User: A histidine, the only one in this sequence of the purine-binding chemotaxis protein CheW from Clostridiaceae, sits in a loop at the binding site. What does a minibinder need here?

Target: MNGKALTFFINEKMFGLDIKLVKEISRKVEFSEVPDSDPNIVGLMNLRGQVVTLFRLSNILELESSSQNDESACIILKALPNQPHQIGFLIDRTGDVVDIQDGWCEKTPANVEEVKSEYIKEVVKLDNKLLLMLDTDVVFDTQ

Starting binder: NYYEEIEKKIEDLLKKLDKKDKEKFKKVYDNIMKTIKKMLKERYDDDDESDEDYEKFYQSYANYALFILYHFAKRILRRRRRRRRRR

Here is the predicted structure of the unmutated complex.
Amino acid sequence: MNGKALTFFINEKMFGLDIKLVKEISRKVEFSEVPDSDPNIVGLMNLRGQVVTLFRLSNILELESSSQNDESACIILKALPNQPHQIGFLIDRTGDVVDIQDGWCEKTPANVEEVKSEYIKEVVKLDNKLLLMLDTDVVFDTQ
Amino acid sequence: NYYEEIEKKIEDLLKKLDKKDKEKFKKVYDNIMKTIKKMLKERYDDDDESDEDYEKFYQSYANYALFILYHFAKRILRRRRRRRRRR
């Protein structure tokens, strides 16, 4: 990837996605639960009259969430012509927007920081840490 | 068009479910529809809605529910493999 990534954290691990995929970030997370449904789905949000399916990303990635302060947020993804369903996901906290150059990206090993490589498009080496770029189509099974 | 593809995938998954899992499937669908309807009802307390508007709302709700139901159906199939692992 060469461009801007929105970074965020789950279990102190740094993740990112292309900022062009992001519709908005909301720190006011209100949702309605759906009884007996998929445990990876937190519930449904009413985003200005549209229903957004809200995922618990930490559960999908099999990580413990550490958002015990009121720092929790959710990221809402843009709908696409070929995938018009509105989805979002919970994160522990937001990170910075970072500029990424192609030379910083490496192919994902089998497992990186206890996350299955199938969920990760690429790994970006930043100064002292790794940025795990999500494959949102795989993570949320939208294709 | 997208939801038509989801609907087809759901139909294929339903063929693989036993009777008990099909009943769970119906229950979850009803819960999704009830939740969506309740969640959006505050915006439509107005009694001047026509029957055509009501049908459009239900179709929109059904489309939202199909996505969630697709994820639920896949989870049932994964659990079904685990339940049958005893041999």
């Amino acid at each position: 990837m060469n461009g801007k990534a929105l970074t965020f954290f789950i279990n102190e691990k740094m993740f990112g996605l292309d900022i062009k995929l992001v519709k908005e970030i909301s720190r006011k997370v209100e949702f309605s639960e759906v009884p007996d449904s998929d445990p990876n789905i937190v519930g449904l949000m009413n985003l200005r009259g549209q229903v957004v399916t809200l995922f618990r990303l930490s559960n999908i990635l099999e990580l413990e969430s550490s958002s015990q302060n009121d720092e929790s947020a959710c990221i809402i993804l843009k709908a696409l012509p070929n995938q018009p369903h509105q989805i979002g996901f919970l994160i522990d906290r937001t990170g910075d927007v970072v500029d990424i150059q192609d030379g910083w990206c490496e192919k994902t090993p089998a497992n990186v920081e206890e996350v299955k490589s199938e969920y990760i498009k690429e790994v970006v080496k930043l100064d002292n840490k790794l940025l795990l770029m999500l494959d949102t189509d795989v993570v949320f099974d939208t294709q | 068009n997208y939801y038509e593809e989801i609907e087809k995938k759901i139909e294929d998954l339903l063929k693989k479910l036993d009777k008990k899992d099909k009943e769970k499937f119906k229950k979850v669908y009803d819960n999704i529809m009830k939740t969506i309807k309740k969640m959006l009802k505050e915006r439509y307390d107005d009694d001047d809605e026509s029957d055509e508007d009501y049908e459009k709302f239900y179709q929109s709700y059904a489309n939202y529910a199909l996505f969630i139901l697709y994820h639920f159906a896949k989870r049932i199939l994964r659990r079904r493999r685990r339940r049958r692992r005893r041999r």

Expert: The site combines hydrophobic strand residues with loops bearing several aspartates. All structures and verdicts here are computed, with no measured affinity behind them. Each round is compared with the parent, the best design so far.

User: What does Tyr3 to Glu do in the binder's first helix?

Expert: The modelled interface deteriorates. Tyr3 hydrogen-bonds to target His85, whereas glutamate finds no lasting partner, perhaps for lack of reach.

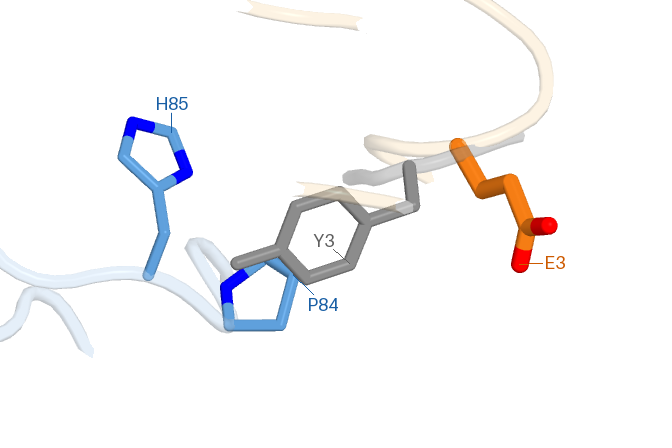
Tyr3 to Glu near target Pro84 and His85, with the old side chain gray, the new one orange and target residues blue. In every panel, a dashed line is a polar contact in that particular model; the text follows the consensus of the predictions, so the two can differ.

User: And Met39 to Glu, in the second helix?

Expert: This is expected to be a much stronger binder, and becomes the parent. Methionine lies against target Ser32, Leu44, Met45, Asn46 and Val51. Glutamate keeps Ser32 and Leu44 and adds a hydrogen bond to the serine, which suggests this spot rewards a polar tip. Binder Arg43, Phe57 and Ser60 also gain contacts.

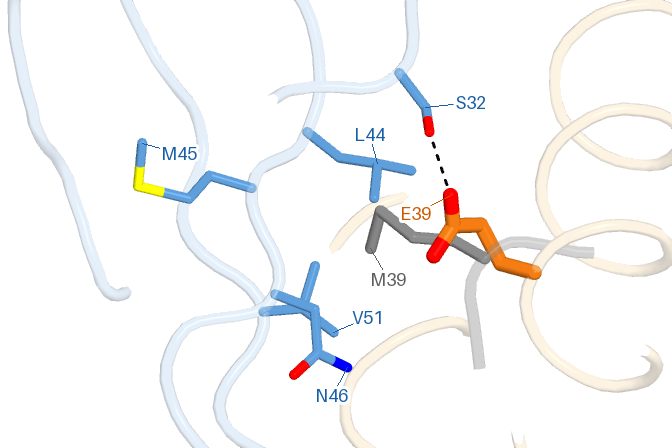
Met39 to Glu beside target Ser32, Leu44 and Asn46.

User: What about Lys27 to Arg, Glu39 to Arg and Phe57 to Val together?

Expert: They are far inferior by the score. Arg27 loses a faint contact with target Asp36, Arg39 keeps the Ser32 bond but leaves Leu44, and Val57, in the third helix, loses target Gly49. This round cannot apportion the blame.

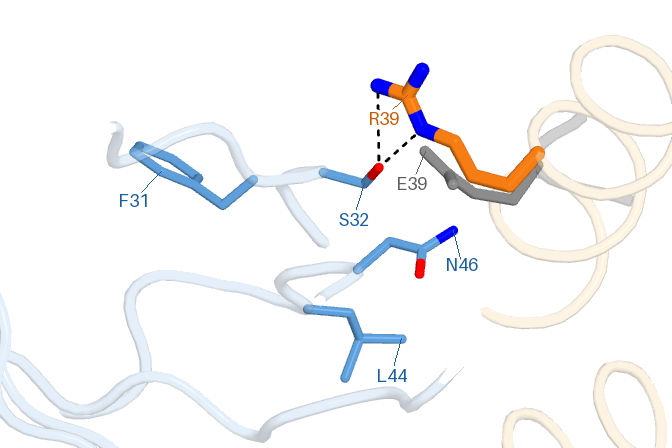
Glu39 to Arg beside target Ser32, Leu44 and Asn46.

User: Arg43 to Met, in the second helix?

Expert: The modelled interface deteriorates sharply. Arginine rests against target Asn46, which methionine only grazes, and binder Glu39 loses target Leu44. A long polar side chain may suit the asparagine better.

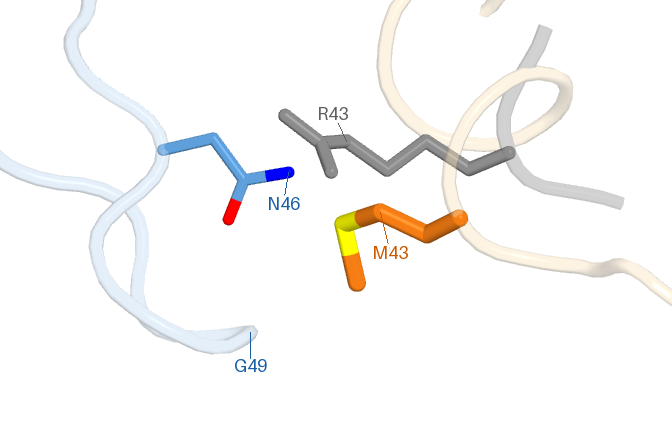
Arg43 to Met near target Asn46 and Gly49.

User: What does Lys27 to Arg do alone?

Expert: The score is essentially unchanged, although a faint touch on target Asp36 becomes a salt bridge. The parent stays, and the earlier triple replacement probably suffers from position 39, position 57 or both.

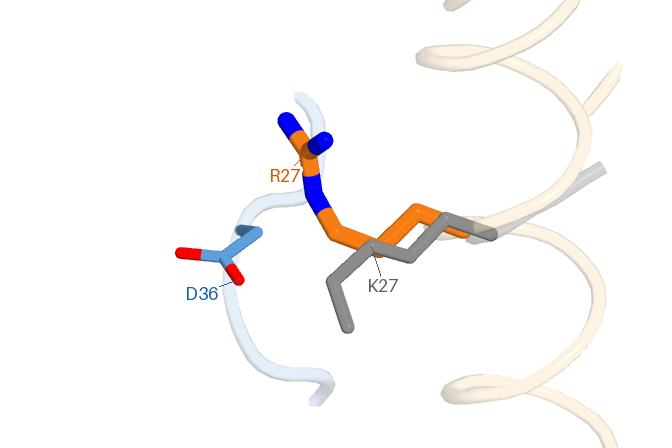
Lys27 to Arg beside target Asp36.

User: And Glu39 to Asp?

Expert: Predicted binding holds level, so Glu39 stays. The shorter acid gives up packing on target Ser32 and Leu44 but keeps the serine hydrogen bond, suggesting that an acid accepting this bond matters more than length.

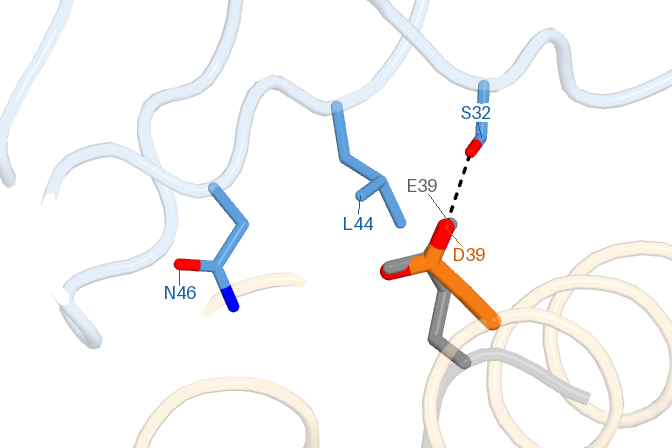
Glu39 to Asp near target Ser32 and Leu44.

User: Ile68 to His, in the third helix?

Expert: The modelled interface improves, and His68 joins Glu39 in the parent. Isoleucine contacts target Ile41; histidine keeps that, reaches Val34 and hydrogen-bonds to the Asp38 backbone. A ring that both packs and bonds seems suited to this border between greasy and polar surface.

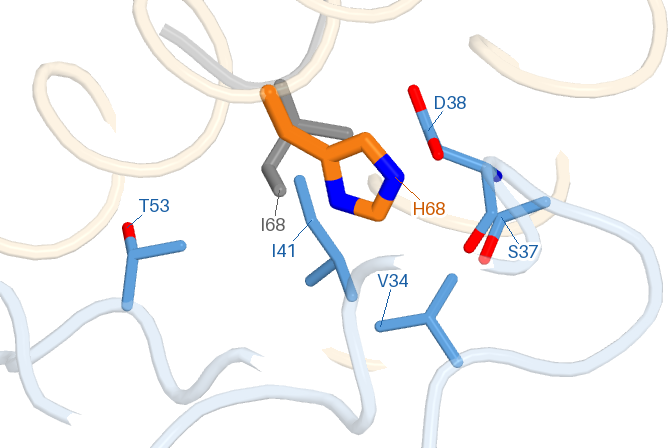
Ile68 to His among target Val34, Asp38 and Ile41.

User: Tyr64 to Gln, one turn earlier?

Expert: That is expected to be a much weaker binder. Tyrosine covers target Val34, Gly43, Leu44, Val51 and Thr53 and bonds to the Gly43 backbone. Glutamine touches Val51 and His85 and bonds to Thr53 and the Val51 backbone, which apparently cannot replace the ring's broad cover.

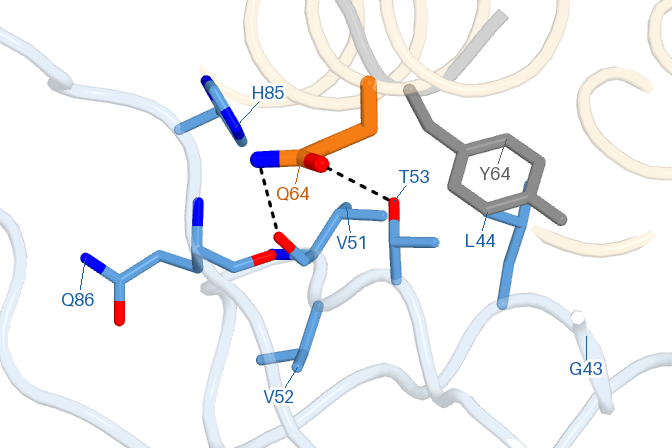
Tyr64 to Gln near target Leu44, Val51, Thr53 and His85.

User: Tyr2 to Phe, in the first helix?

Expert: It ties with the parent, which stays. Phenylalanine loses the hydrogen bond to target Gln83 but still lies on Gln83 and Pro84, and adds His85. The hydroxyl looks dispensable.

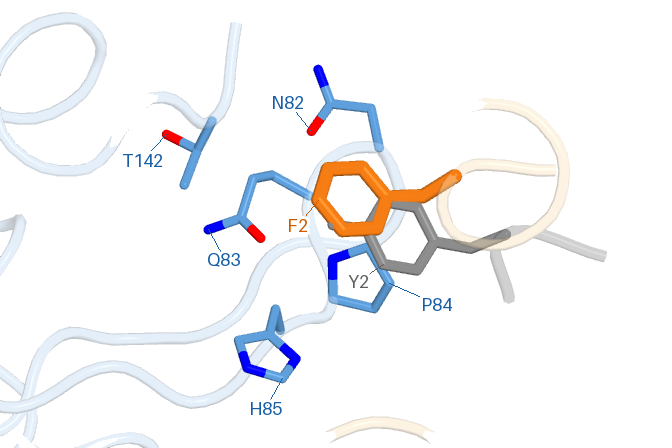
Tyr2 to Phe beside target Gln83, Pro84 and His85.

User: Arg75 to Glu, in the third helix?

Expert: The score hardly moves, and Arg75 stays. Both residues touch target Pro39, and glutamate also meets Asp38 despite their like charges. The contacts don't explain this tolerance.

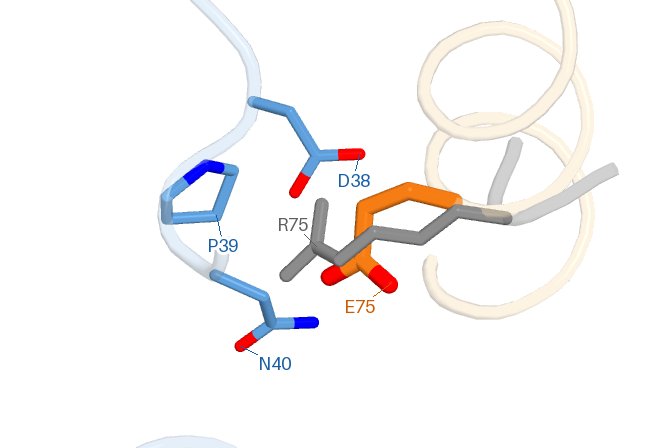
Arg75 to Glu near target Asp38 and Pro39.

User: Tyr61 to Val, in the same helix?

Expert: By the score, it is greatly inferior. Tyrosine lies across target Leu44 and Val51 and hydrogen-bonds to Asn46, while valine merely brushes Val51. It is probably too short to serve either the hydrophobic patch or its polar neighbor.

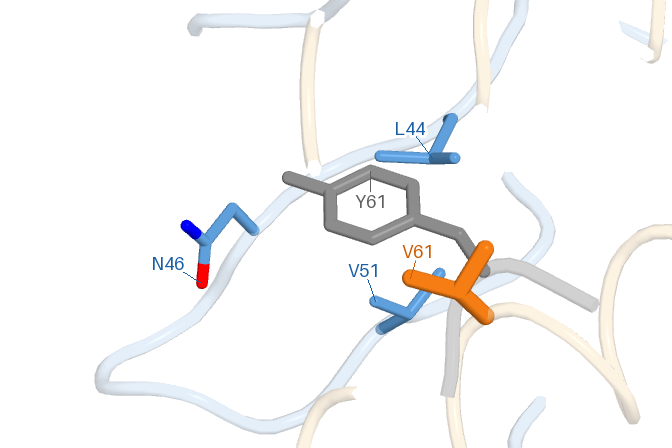
Tyr61 to Val near target Leu44, Asn46 and Val51.

User: How does Tyr3 to Glu fare on the present parent?

Expert: Again, a weaker binder is expected. Tyrosine both packs and bonds with target His85, and glutamate does neither. The same result in two backgrounds supports a role for that pairing.

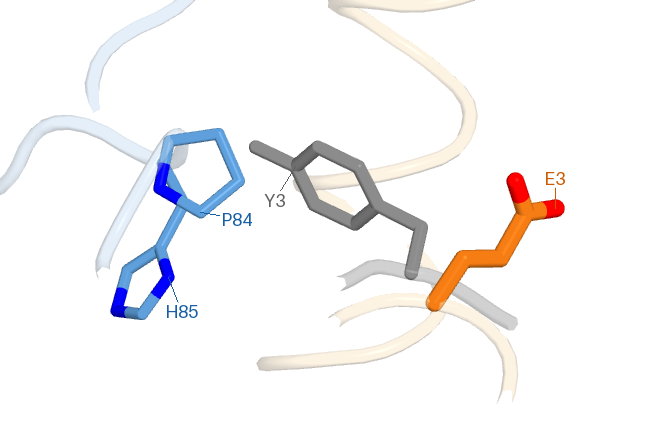
Tyr3 to Glu near target Pro84 and His85.

User: Thr35 to Val, in the second helix?

Expert: The modelled interface is about as good as before, and Thr35 stays. These similarly shaped residues both rest on target Val34, so shape may count more than the hydroxyl.

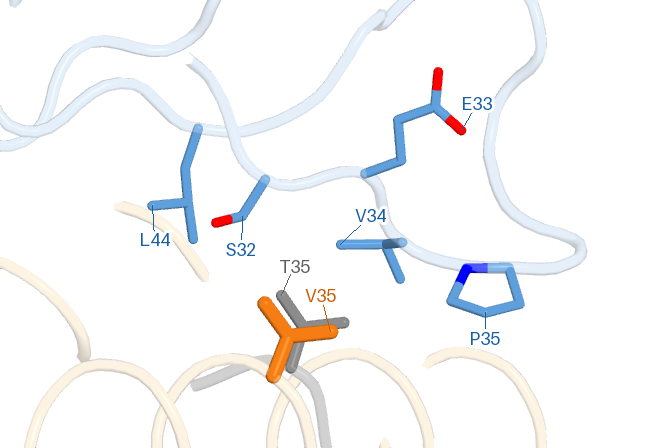
Thr35 to Val beside target Val34.

User: What about Tyr64 to Ile?

Expert: A far weaker binder is predicted. Isoleucine touches only target Val51 and His85, abandoning Val34, Gly43, Leu44 and Thr53. Being hydrophobic seems insufficient without the ring's reach.

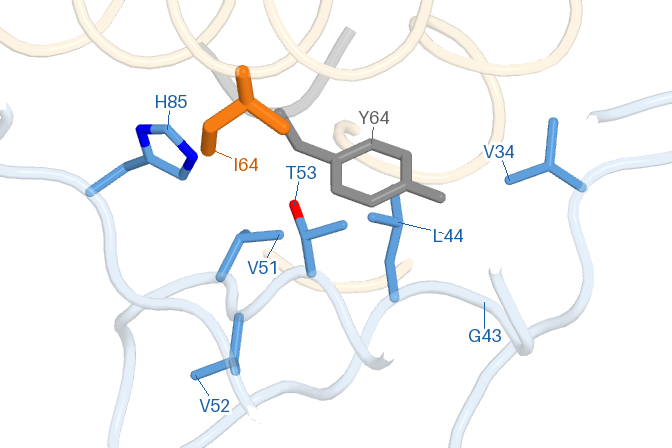
Tyr64 to Ile near target Gly43, Leu44, Val51 and His85.

User: Tyr2 to Phe, Arg43 to Phe and His68 to Gln together?

Expert: The modelled interface deteriorates greatly. Phe2 sits as it does when tried alone, and Phe43 loses target Asn46. Gln68 keeps target Val34 and Ile41 but bonds to Ser37 instead of the Asp38 backbone. Since Phe2 alone is neutral, suspicion falls on the other two, and the loss of Asn46 echoes the methionine round.

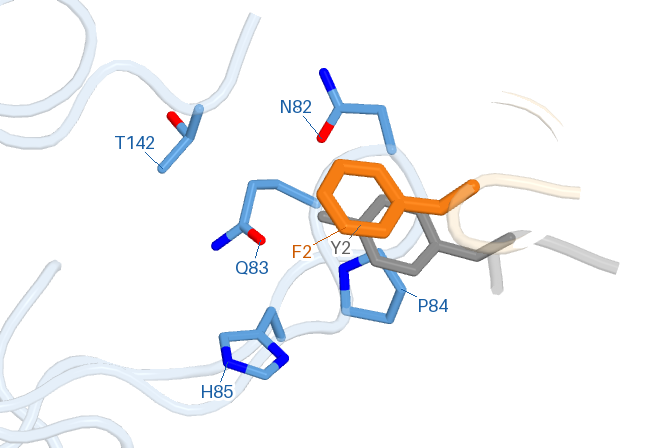
Tyr2 to Phe beside target Gln83, Pro84 and His85.

User: Tyr64 to Lys?

Expert: It is inferior by the score, and by a wide margin. Lysine bonds to target Gln50 and makes a backbone hydrogen bond with His85, but all of tyrosine's packing is gone. A flexible, charged chain is probably a poor cover for that patch.

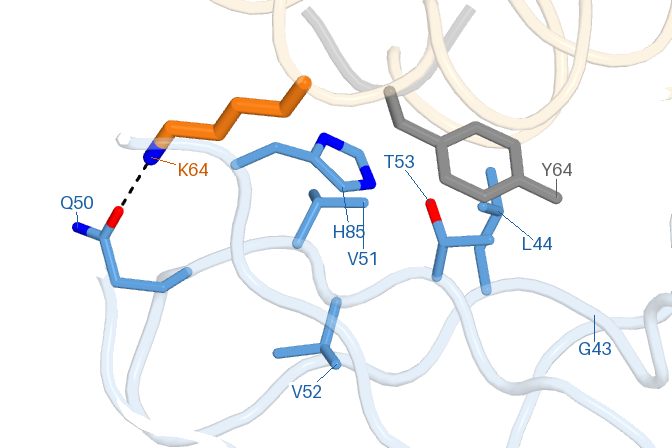
Tyr64 to Lys near target Leu44, Gln50 and His85.

User: Tyr2 to His, Tyr64 to Phe and Arg78 to Trp together?

Expert: This is expected to be a considerably weaker binder. His2 shifts from target Gln83 to Asn82, keeping Pro84. Phe64 preserves the ring's packing but lacks the Gly43 bond, and Trp78, in the third helix, forfeits a salt bridge to target Asp141. Binder Tyr3 also loses His85. No replacement is isolated, so the value of Tyr64's hydroxyl remains open.

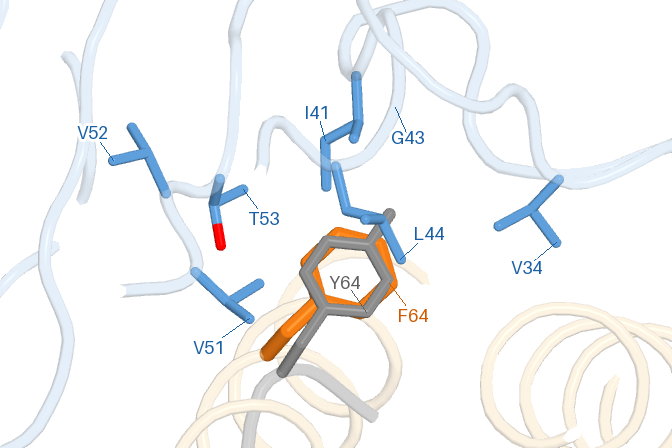
Tyr64 to Phe among target Gly43, Leu44, Val51 and Thr53.

User: Val28 to Leu, Glu49 to Val and His71 to Ile together?

Expert: The combination is superior by the score and is carried forward. In the second helix, Val28 rests on target Ser37, whereas leucine skims the stretch from Val34 to Ser37. Loop position 49 has no steady contact either way. In the third helix, His71 bonds to target Asp38 and touches Ile41 and Phe55, while isoleucine packs against Asp38, Ile41 and Asp141. Binder Lys27 also gains a salt bridge to target Asp36. The credit cannot be assigned to any one replacement.

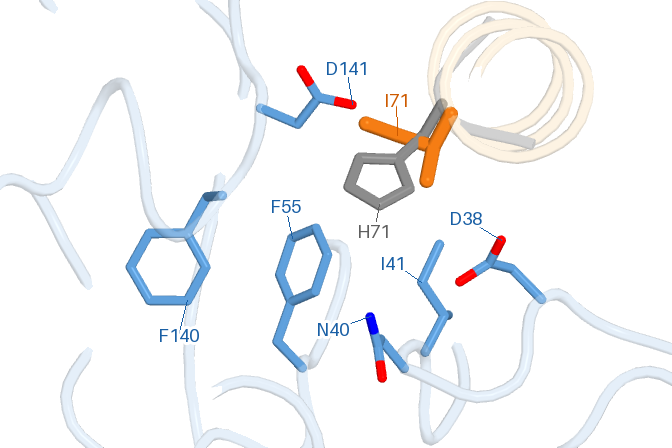
His71 to Ile among target Asp38, Ile41, Phe55 and Asp141.

User: Which design comes out best overall?

Expert: That last one, carrying Leu28, Glu39, Val49, His68 and Ile71. Its interface is confidently modelled, and it is expected to be a much stronger binder than the start.

Final binder: NYYEEIEKKIEDLLKKLDKKDKEKFKKLYDNIMKTIKKELKERYDDDDVSDEDYEKFYQSYANYALFHLYIFAKRILRRRRRRRRRR

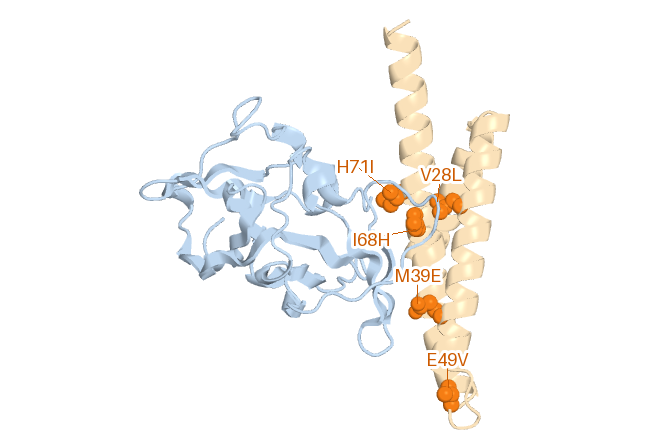
The final complex, with the target pale blue, the binder pale orange and side chains that differ from the start as orange spheres.

User: So what does this target want?

Expert: The predictions favor tyrosines at binder positions 61 and 64, covering target Leu44 and Val51, and at position 3, facing target His85. They favor an acid at 39 to bond with target Ser32, arginine at 43 against target Asn46, and histidine at 68 between target Ile41 and the Asp38 backbone. Binder Phe67 also lies on target Thr53, Phe55 and Ile87, though its importance is untested. Leu28, Val49 and Ile71 are supported only as a set.

Binder positions 2, 27, 35 and 75 tolerate the single replacements tried. The predictions disfavor nonaromatic residues at 64, valine at 61, glutamate at 3 and hydrophobic replacements at 43, and new hydrogen bonds do not appear to repay the loss of broad aromatic packing.